# Reshaping a nanobody against a Fusobacterium PTS subunit IIB

The surface this nanobody covers is made of a helix, parts of a β-sheet and nearby loops. It belongs to the PTS system mannose/fructose/N-acetylgalactosamine-transporter subunit IIB from Fusobacterium.

Target sequence: MIKFCRIDDKLLHGQIVMAWTRFVGAEHIVVVNDEAAQDQFKKMTLGLAKPAGVGLSVFTVEEAIKKLGAGTKKVIMVVTGNTNDALRLAERISEIKEINYGGIRQKENAQKYGDAVFLDEKDIENSKKILEKGVEINIQQLPTHPIVYLKNLL

Starting nanobody: QVQLQESGGGLVQPGGSLRLSCSASGSTSSIAGLGWYRQALGKQRELVANIDITDLTYYIDSVKGRFTISRDNAKNMVYLQMNSLKPEDTAVYFCNALAYNRRRPGRGLFYWGQGTQVTVSS

The two are predicted to dock like this:
Amino acid sequence: MIKFCRIDDKLLHGQIVMAWTRFVGAEHIVVVNDEAAQDQFKKMTLGLAKPAGVGLSVFTVEEAIKKLGAGTKKVIMVVTGNTNDALRLAERISEIKEINYGGIRQKENAQKYGDAVFLDEKDIENSKKILEKGVEINIQQLPTHPIVYLKNLL
Amino acid sequence: QVQLQESGGGLVQPGGSLRLSCSASGSTSSIAGLGWYRQALGKQRELVANIDITDLTYYIDSVKGRFTISRDNAKNMVYLQMNSLKPEDTAVYFCNALAYNRRRPGRGLFYWGQGTQVTVSS
């Protein structure tokens, strides 16, 4: 069961991923990133960054669609690195009902939507497409933070 | 299920200090985090600071370096040390608890105290 789906452009970000993993009760983290899935050094680095006692898989977007589309009883936390990949997942995995925008760093021509969430024009286009699929988008860096819904800021 | 009681509010001059305390009771084993929010007159309630069970802290930019959140697990207490207070810190301060929601992992249950007034005026 996919209980949490998050964008973090650092993928596995230190104590933030620890906090979410514990809060969700995640048994397994699925990192979805085409570059990382094809890079053995990045896979090793992600393996060292994962919370202890939690499984890790690193998939391409297409691998994730196949593996997660079949369903599972394990509590799964999905992490991807950008709005384009989040849209690709939301289009193909019906179990994803909500996506947490946790970390999308400042970049050229981006506007601030949260303390750690900066969206450029392409991010906004992708986000609108995600919303059109009936998938909610929330902005919340840590579980203890208030939830802000992106639809209310557009 | 979780009851919160604040104390330590009051009137203070600019540049002064206050220490807020919050006592948690009830189902305290379900608490995943504790924090402080504030609500100034005519404004929405805003997060000030929070701390989780691993002591990971967060502060809004306007209070960084001036406010310190801490907790005492043995006493089920959370504290907010407020230094270098400014008139814009004037608000009702609410203690907040985030509890696990077994029905909806990834979403929490929020509990609130009644609030304590902090007034910073010359």
């Amino acid at each position: 069961m996919i209980k949490f789906c998050r964008i973090d452009d650092k993928l596995l970000h230190g104590q933030i991923v620890m906090a979410w993993t514990r809060f969700v009760g995640a048994e397994h983290i699925v990192v979805v990133n085409d570059e990382a899935a094809q890079d053995q050094f990045k896979k090793m680095t992600l393996g060292l960054a994962k919370p202890a006692g939690v499984g890790l898989s690193v998939f391409t977007v297409e691998e994730a669609i196949k593996k997660l589309g079949a369903g599972t009883k394990k509590v799964i936390m999905v992490v991807t690195g950008n709005t384009n990949d989040a849209l690709r997942l939301a289009e193909r995995i019906s179990e994803i009902k909500e996506i947490n925008y946790g970390g999308i760093r400042q970049k050229e021509n981006a506007q601030k939507y949260g303390d750690a969430v900066f969206l450029d024009e392409k991010d906004i286009e992708n986000s609108k497409k995600i919303l059109e699929k009936g998938v909610e988008i929330n902005i919340q860096q840590l579980p203890t933070h208030p939830i802000v819904y992106l639809k209310n800021l557009l | 299920q979780v009851q919160l009681q604040e104390s330590g509010g009051g009137l203070v001059q600019p540049g002064g200090s206050l220490r807020l305390s919050c006592s948690a009771s009830g189902s305290t084993s379900s608490i995943a985090g504790l924090g402080w929010y504030r609500q100034a007159l005519g404004k929405q309630r805003e997060l000030v600071a929070n701390i989780d069970i691993t002591d990971l802290t967060y502060y809004i930019d306007s209070v960084k370096g001036r406010f310190t959140i801490s907790r005492d697990n043995a006493k089920n207490m959370v504290y907010l040390q407020m230094n270098s207070l400014k008139p814009e810190d004037t608000a009702v301060y609410f203690c907040n608890a985030l509890a696990y929601n077994r029905r909806r992992p990834g979403r929490g249950l929020f509990y609130w105290g009644q609030g304590t007034q902090v007034t910073v005026s010359s």

All structures and binding outcomes here are computed, and none comes from an experiment. Residues are numbered sequentially along each chain, not by an antibody scheme. Each design adds mutations to the best nanobody so far, called the working design. The first working design is the starting nanobody, which has no reliable predicted placement on the target.

## 1. Arg107Pro+Phe110Tyr

The Arg107Pro+Phe110Tyr variant's predicted affinity is lower than that of the working design. Both mutations lie in CDR3, the third binding loop: one trades a positive charge for a rigid proline, and the other adds a hydroxyl to a ring. Neither nanobody is placed reliably, so contacts cannot explain the loss.

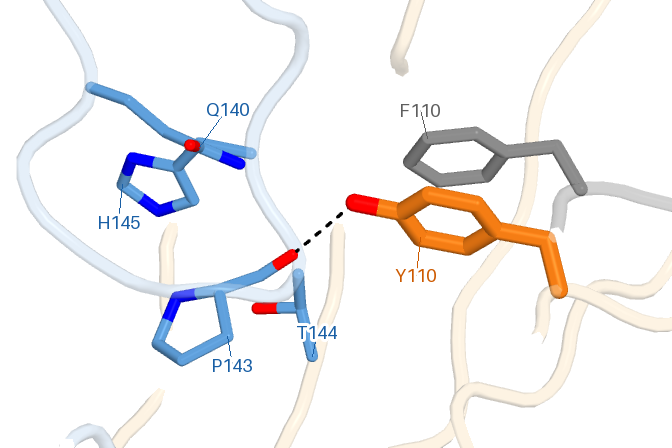
Phe110Tyr near target Gln140, Pro143, Thr144 and His145, with the old side chain gray, the new one orange and target residues blue. The close-ups each come from a single predicted structure, whose polar contacts are dashed; some don't hold up in repeat predictions, and the text doesn't count them.

## 2. Leu56Ala+Gly106Val

Consider Leu56Ala+Gly106Val, which is expected to worsen binding. It shortens a hydrophobic CDR2 side chain and puts a branched one on a flexible spot in CDR3. There is still no dependable interface to interpret, and the starting nanobody stays.

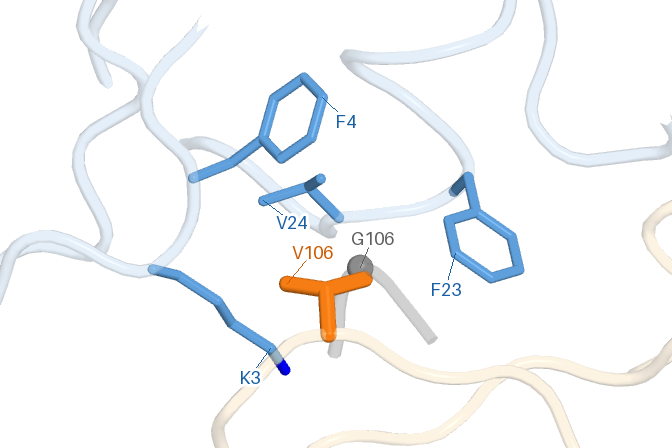
Gly106Val with target Lys3, Phe4, Phe23 and Val24.

## 3. Asn50Pro+Tyr100Phe

Try Asn50Pro+Tyr100Phe, and modelled binding rises sharply. A well-defined complex appears, with Pro50 in CDR2 resting against target Thr144 and Phe100 in CDR3 against target Phe23.

Both mutations remove polar groups, which may suit threonine's methyl group and phenylalanine's ring, and proline may also steady CDR2. They arrive together, so neither can claim the gain alone. This becomes the working design.

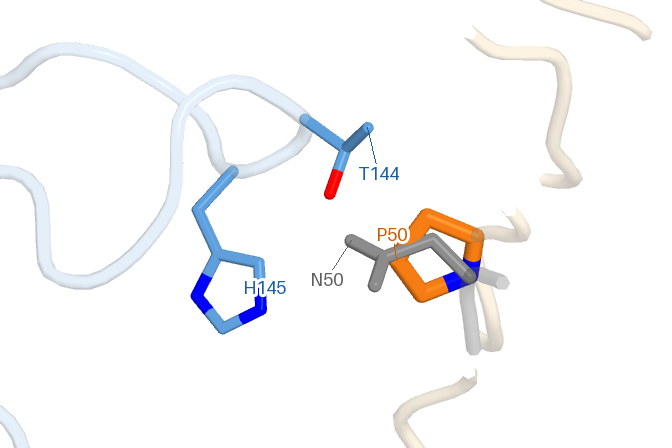
Asn50Pro beside target Thr144 and His145.

## 4. Gly106Ala+Arg107Met

Against the working design, Gly106Ala+Arg107Met loses heavily on predicted binding. Before the change, binder Arg107 forms a salt bridge with target Glu98 and a hydrogen bond to target Tyr149, while binder Gly106 grazes the target's Phe4, Trp20, Phe23 and Val24.

Afterwards the placement is uncertain. Methionine cannot pair with a negative charge, and even alanine's methyl group may crowd the hydrophobic patch.

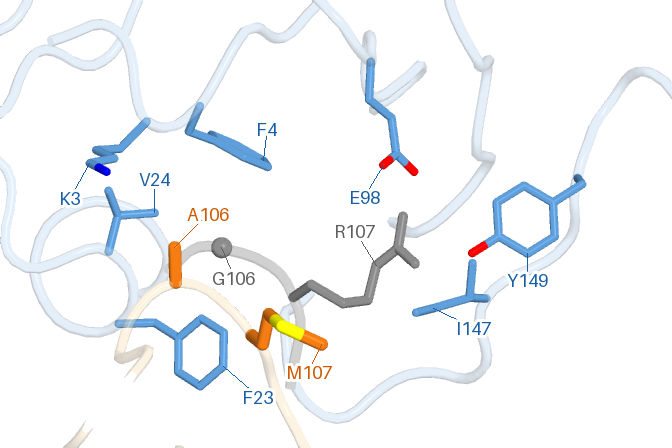
Gly106Ala+Arg107Met laid onto the earlier pose, with target Phe4, Phe23, Glu98 and Tyr149.

## 5. Leu56Gly+Gly106Val

The computed affinity of Leu56Gly+Gly106Val is far below the working design's, and the complex is no longer well defined. Glycine removes the side chain with which binder Leu56 meets target Leu142. Valine adds bulk where binder Gly106 skims the hydrophobic patch. Either mutation could be responsible.

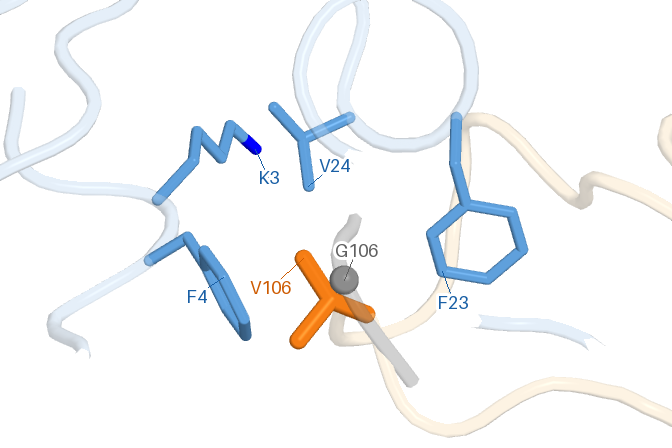
Gly106Val among target Lys3, Phe4, Phe23 and Val24.

## 6. Gly33Phe+Gly106Lys

Consider Gly33Phe+Gly106Lys, which is predicted to weaken binding greatly. Gly33 in CDR1 lies just within reach of target Thr144, perhaps with no room for a ring. Lysine at binder position 106 would bring a charge toward nonpolar target residues. The variant has no trustworthy pose in which to check either idea.

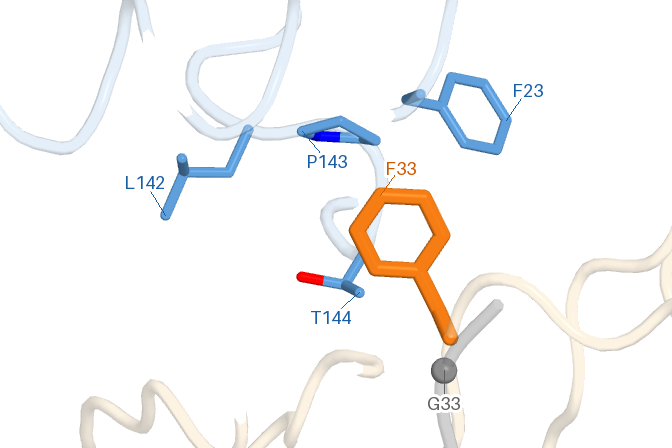
Gly33Phe laid onto the earlier pose, near target Phe23, Leu142, Pro143 and Thr144.

## 7. Asp52Thr+Phe110Asn

With Asp52Thr+Phe110Asn, modelled binding drops. In CDR2, Thr52 keeps aspartate's light touch on target Thr144 and adds one on target Ala19. Binder Phe110 leans on target Ile147, whereas the smaller, polar asparagine finds no lasting partner.

Elsewhere, binder Leu56 gains contact with target Ile16, but binder Arg104 loses its salt bridge to target Glu98. The losses may outweigh the gains.

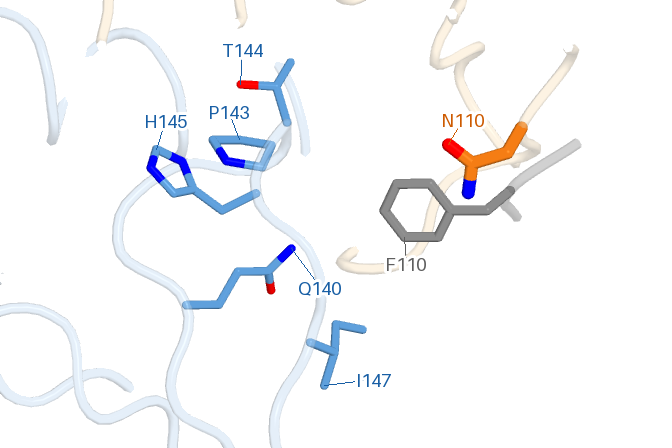
Phe110Asn with target Pro143, Thr144, His145 and Ile147.

## 8. Asp52Ser+Gly106Lys

Set against the working design, Asp52Ser+Gly106Lys is expected to lose by a wide margin, and its position on the target is unresolved. Binder Asp52 only brushes target Thr144. Suspicion falls more on Gly106Lys, since every design replacing that glycine has fared poorly, although none replaces it alone.

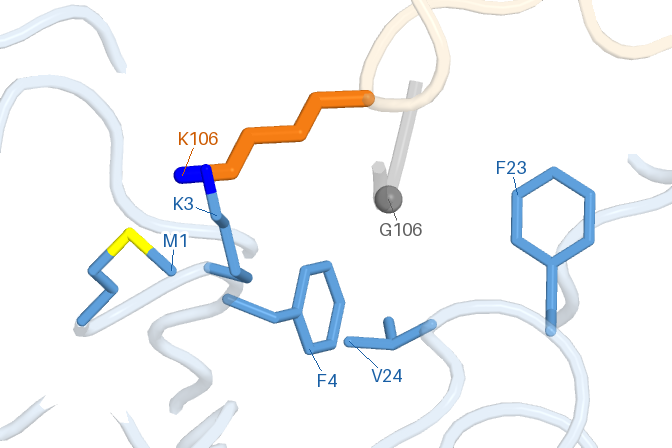
Gly106Lys laid onto the earlier pose, beside target Lys3, Phe4, Phe23 and Val24.

## 9. Ala32Phe+Asp52Asn

The predicted affinity of Ala32Phe+Asp52Asn is higher than the working design's. In CDR1, Ala32 reaches only target Phe23. Phenylalanine spans from the target helix, at Ala19, Arg22 and Phe23, to the target loop, at Pro143 and Thr144.

Binder Asn52 trades a faint contact with target Thr144 for one with target Ala19, and the salt bridge from binder Arg104 to target Glu98 disappears. Filling the space between helix and loop is the likelier source of the gain, though it is not tested separately. Both mutations carry forward.

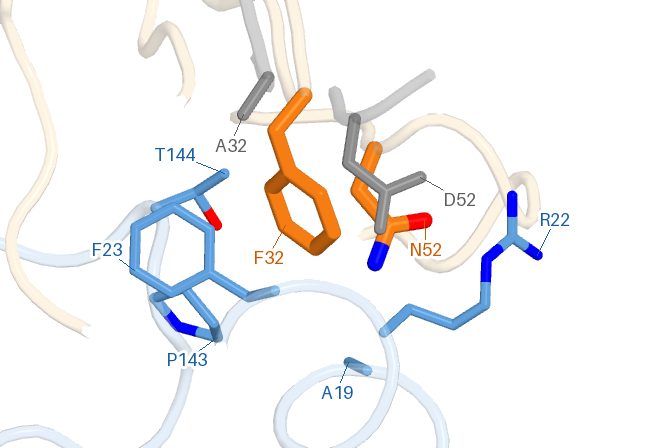
Ala32Phe+Asp52Asn with target Ala19, Arg22, Phe23, Pro143 and Thr144.

## 10. Pro50Leu+Ile53Ser+Gly106Ile

Consider Pro50Leu+Ile53Ser+Gly106Ile, which makes computed binding much worse and leaves no reliable pose. It replaces the proline that sits against target Thr144, the CDR2 isoleucine that lies along target Arg22, and the glycine next to target Phe23 and Val24. Lost rigidity, lost hydrophobic contact and crowding are all plausible causes.

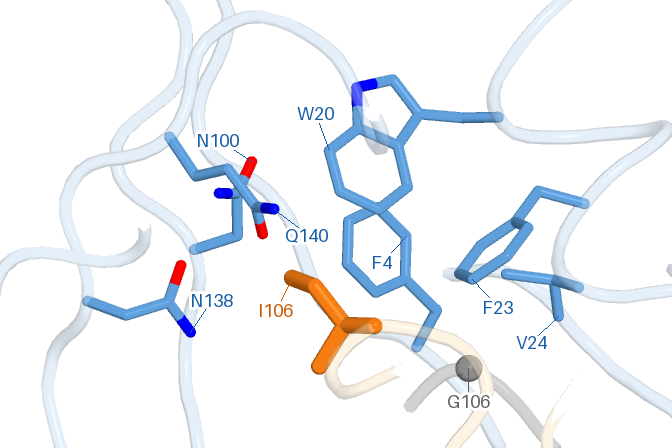
Gly106Ile laid onto the earlier pose, among target Phe4, Trp20, Phe23 and Val24.

## 11. Asn52Asp+Arg107Lys

Try Asn52Asp+Arg107Lys, and predicted binding rises. The restored binder Asp52 lightly meets target Thr144 as well as Ala19. Binder Lys107 keeps the salt bridge to target Glu98 but gives up arginine's contact with target Ile147.

These small shifts do not clearly explain the improvement, but they suggest that either positive side chain can serve the salt bridge. This is the new working design.

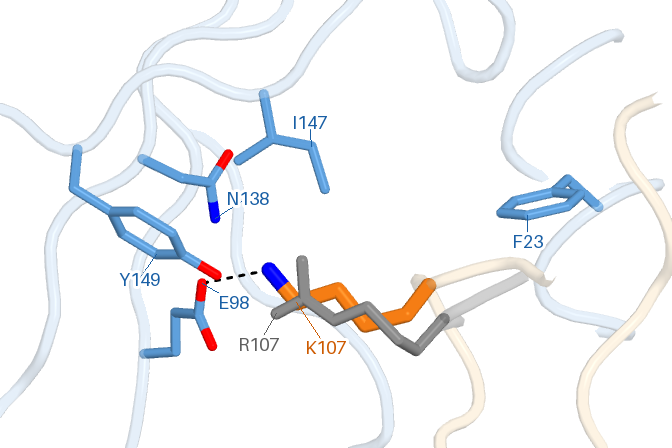
Arg107Lys with target Glu98, Ile147 and Tyr149.

## 12. Leu98Ile+Ala99Leu+Phe110Asn

Against the working design, Leu98Ile+Ala99Leu+Phe110Asn wins on modelled binding. Among these CDR3 residues, Ile98 retains leucine's contacts with target Phe23 and Thr144 but not Pro143. Leu99, like the alanine before it, just reaches target Phe23. Asn110 abandons the ring's marginal contacts with target Pro143, Thr144 and His145.

Binder Leu56 now also meets target Ile16, so the benefit may be indirect; the local contacts do not account for it. Phe110Asn also appears in design 7, which loses, so it is no sure gain by itself. All three mutations are kept.

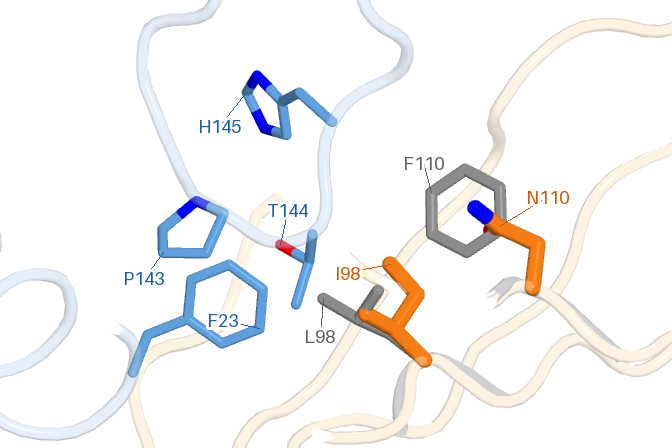
Leu98Ile+Phe110Asn near target Phe23, Pro143, Thr144 and His145.

## 13. Asp52Tyr+Leu56Asn

The expected affinity of Asp52Tyr+Leu56Asn is much lower than the working design's, and the placement becomes doubtful. Binder Leu56 nestles among target Gln15, Ile16 and Leu142, a largely greasy site that probably suits asparagine poorly. Tyrosine may also be too large where binder Asp52 approaches target Ala19 and Thr144.

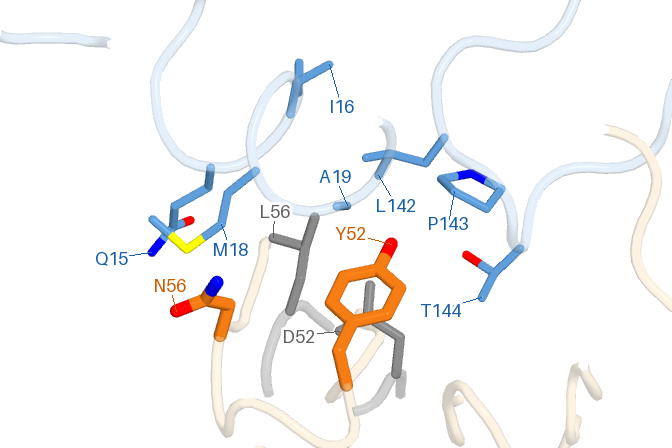
Asp52Tyr+Leu56Asn laid onto the earlier pose, with target Gln15, Ile16, Ala19, Leu142 and Thr144.

## 14. Phe32Met+Thr54Asp

Consider Phe32Met+Thr54Asp, which is predicted to worsen binding severely. Methionine holds on to target Arg22 and Phe23 but loses the ring's reach to target Ala19, Pro143 and Thr144.

In CDR2, Thr54 makes a backbone hydrogen bond to target Gln15 and rests on target Met18; aspartate exchanges these for a salt bridge with target Arg22. Binder Leu56 also slips off target Ile16. A new charge pair apparently cannot repay so much lost fit.

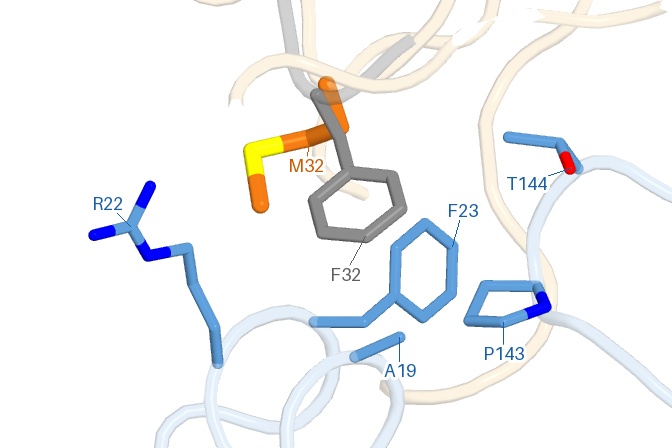
Phe32Met with target Ala19, Arg22, Phe23, Pro143 and Thr144.

## 15. Phe32Tyr+Gly108Ser

With Phe32Tyr+Gly108Ser, computed binding falls. Binder Tyr32 gains a hydrogen bond to the backbone of target Ala19 and stays against target Phe23, Pro143 and Thr144, but no longer against Arg22. In CDR3, Ser108 contacts target Phe23 more fully than glycine does.

Meanwhile, binder Leu56 loses target Ile16, and binder Ile98 loses target Thr144. Accommodating the added hydroxyl groups may nudge the rest of the interface out of place.

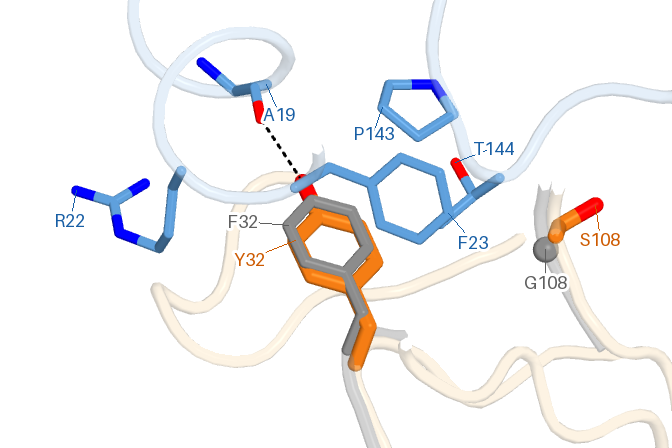
Phe32Tyr+Gly108Ser with target Ala19, Arg22, Phe23, Pro143 and Thr144.

## The resulting nanobody

Design 12 is the best overall, with a confidently modelled interface and far better predicted binding than the start. It carries Ala32Phe+Asn50Pro+Leu98Ile+Ala99Leu+Tyr100Phe+Arg107Lys+Phe110Asn.

Final sequence: QVQLQESGGGLVQPGGSLRLSCSASGSTSSIFGLGWYRQALGKQRELVAPIDITDLTYYIDSVKGRFTISRDNAKNMVYLQMNSLKPEDTAVYFCNAILFNRRRPGKGLNYWGQGTQVTVSS

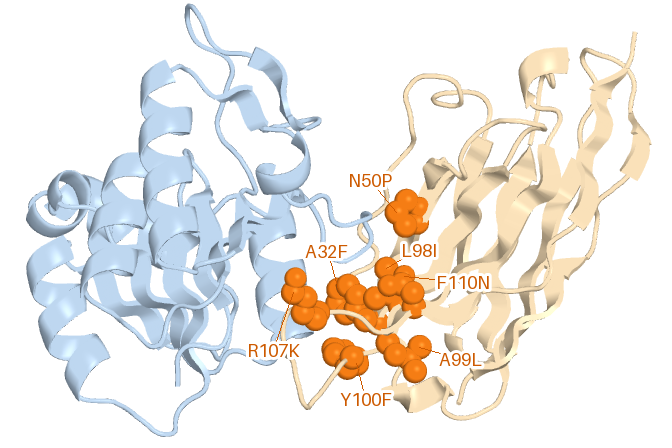
The whole final complex, with the target pale blue, the binder pale orange and side chains that differ from the start as orange spheres.

## What this target wants from a binder

The predictions favor a hydrophobic core around the target's Phe23 and Thr144. Phenylalanine at binder position 32 bridges helix and loop, supported by the binder's Pro50, Ile98 and Phe100. Along the helix, they favor binder Ile53 against target Arg22, binder Thr54 at target Gln15 and Met18, and a nonpolar binder Leu56 between target Ile16 and Leu142.

Around this core, they favor a positive charge at binder position 107, where the final lysine pairs with target Glu98 and hydrogen-bonds to target Tyr149. Three untested binder residues complete the modelled interface: framework Leu47 on target His145 and Pro146, Pro105 on target Lys3 and Val24, and Tyr58, which lies on target His145 and hydrogen-bonds to target Asp115.

The predictions disfavor designs that replace binder Gly106, strip the leucine from position 56, swap Phe32 for methionine or tyrosine, or put rings at positions 33 or 52. These mutations all come with others, so their separate effects are inferred. More broadly, the predictions favor preserving close nonpolar fit over adding a polar bond at its expense.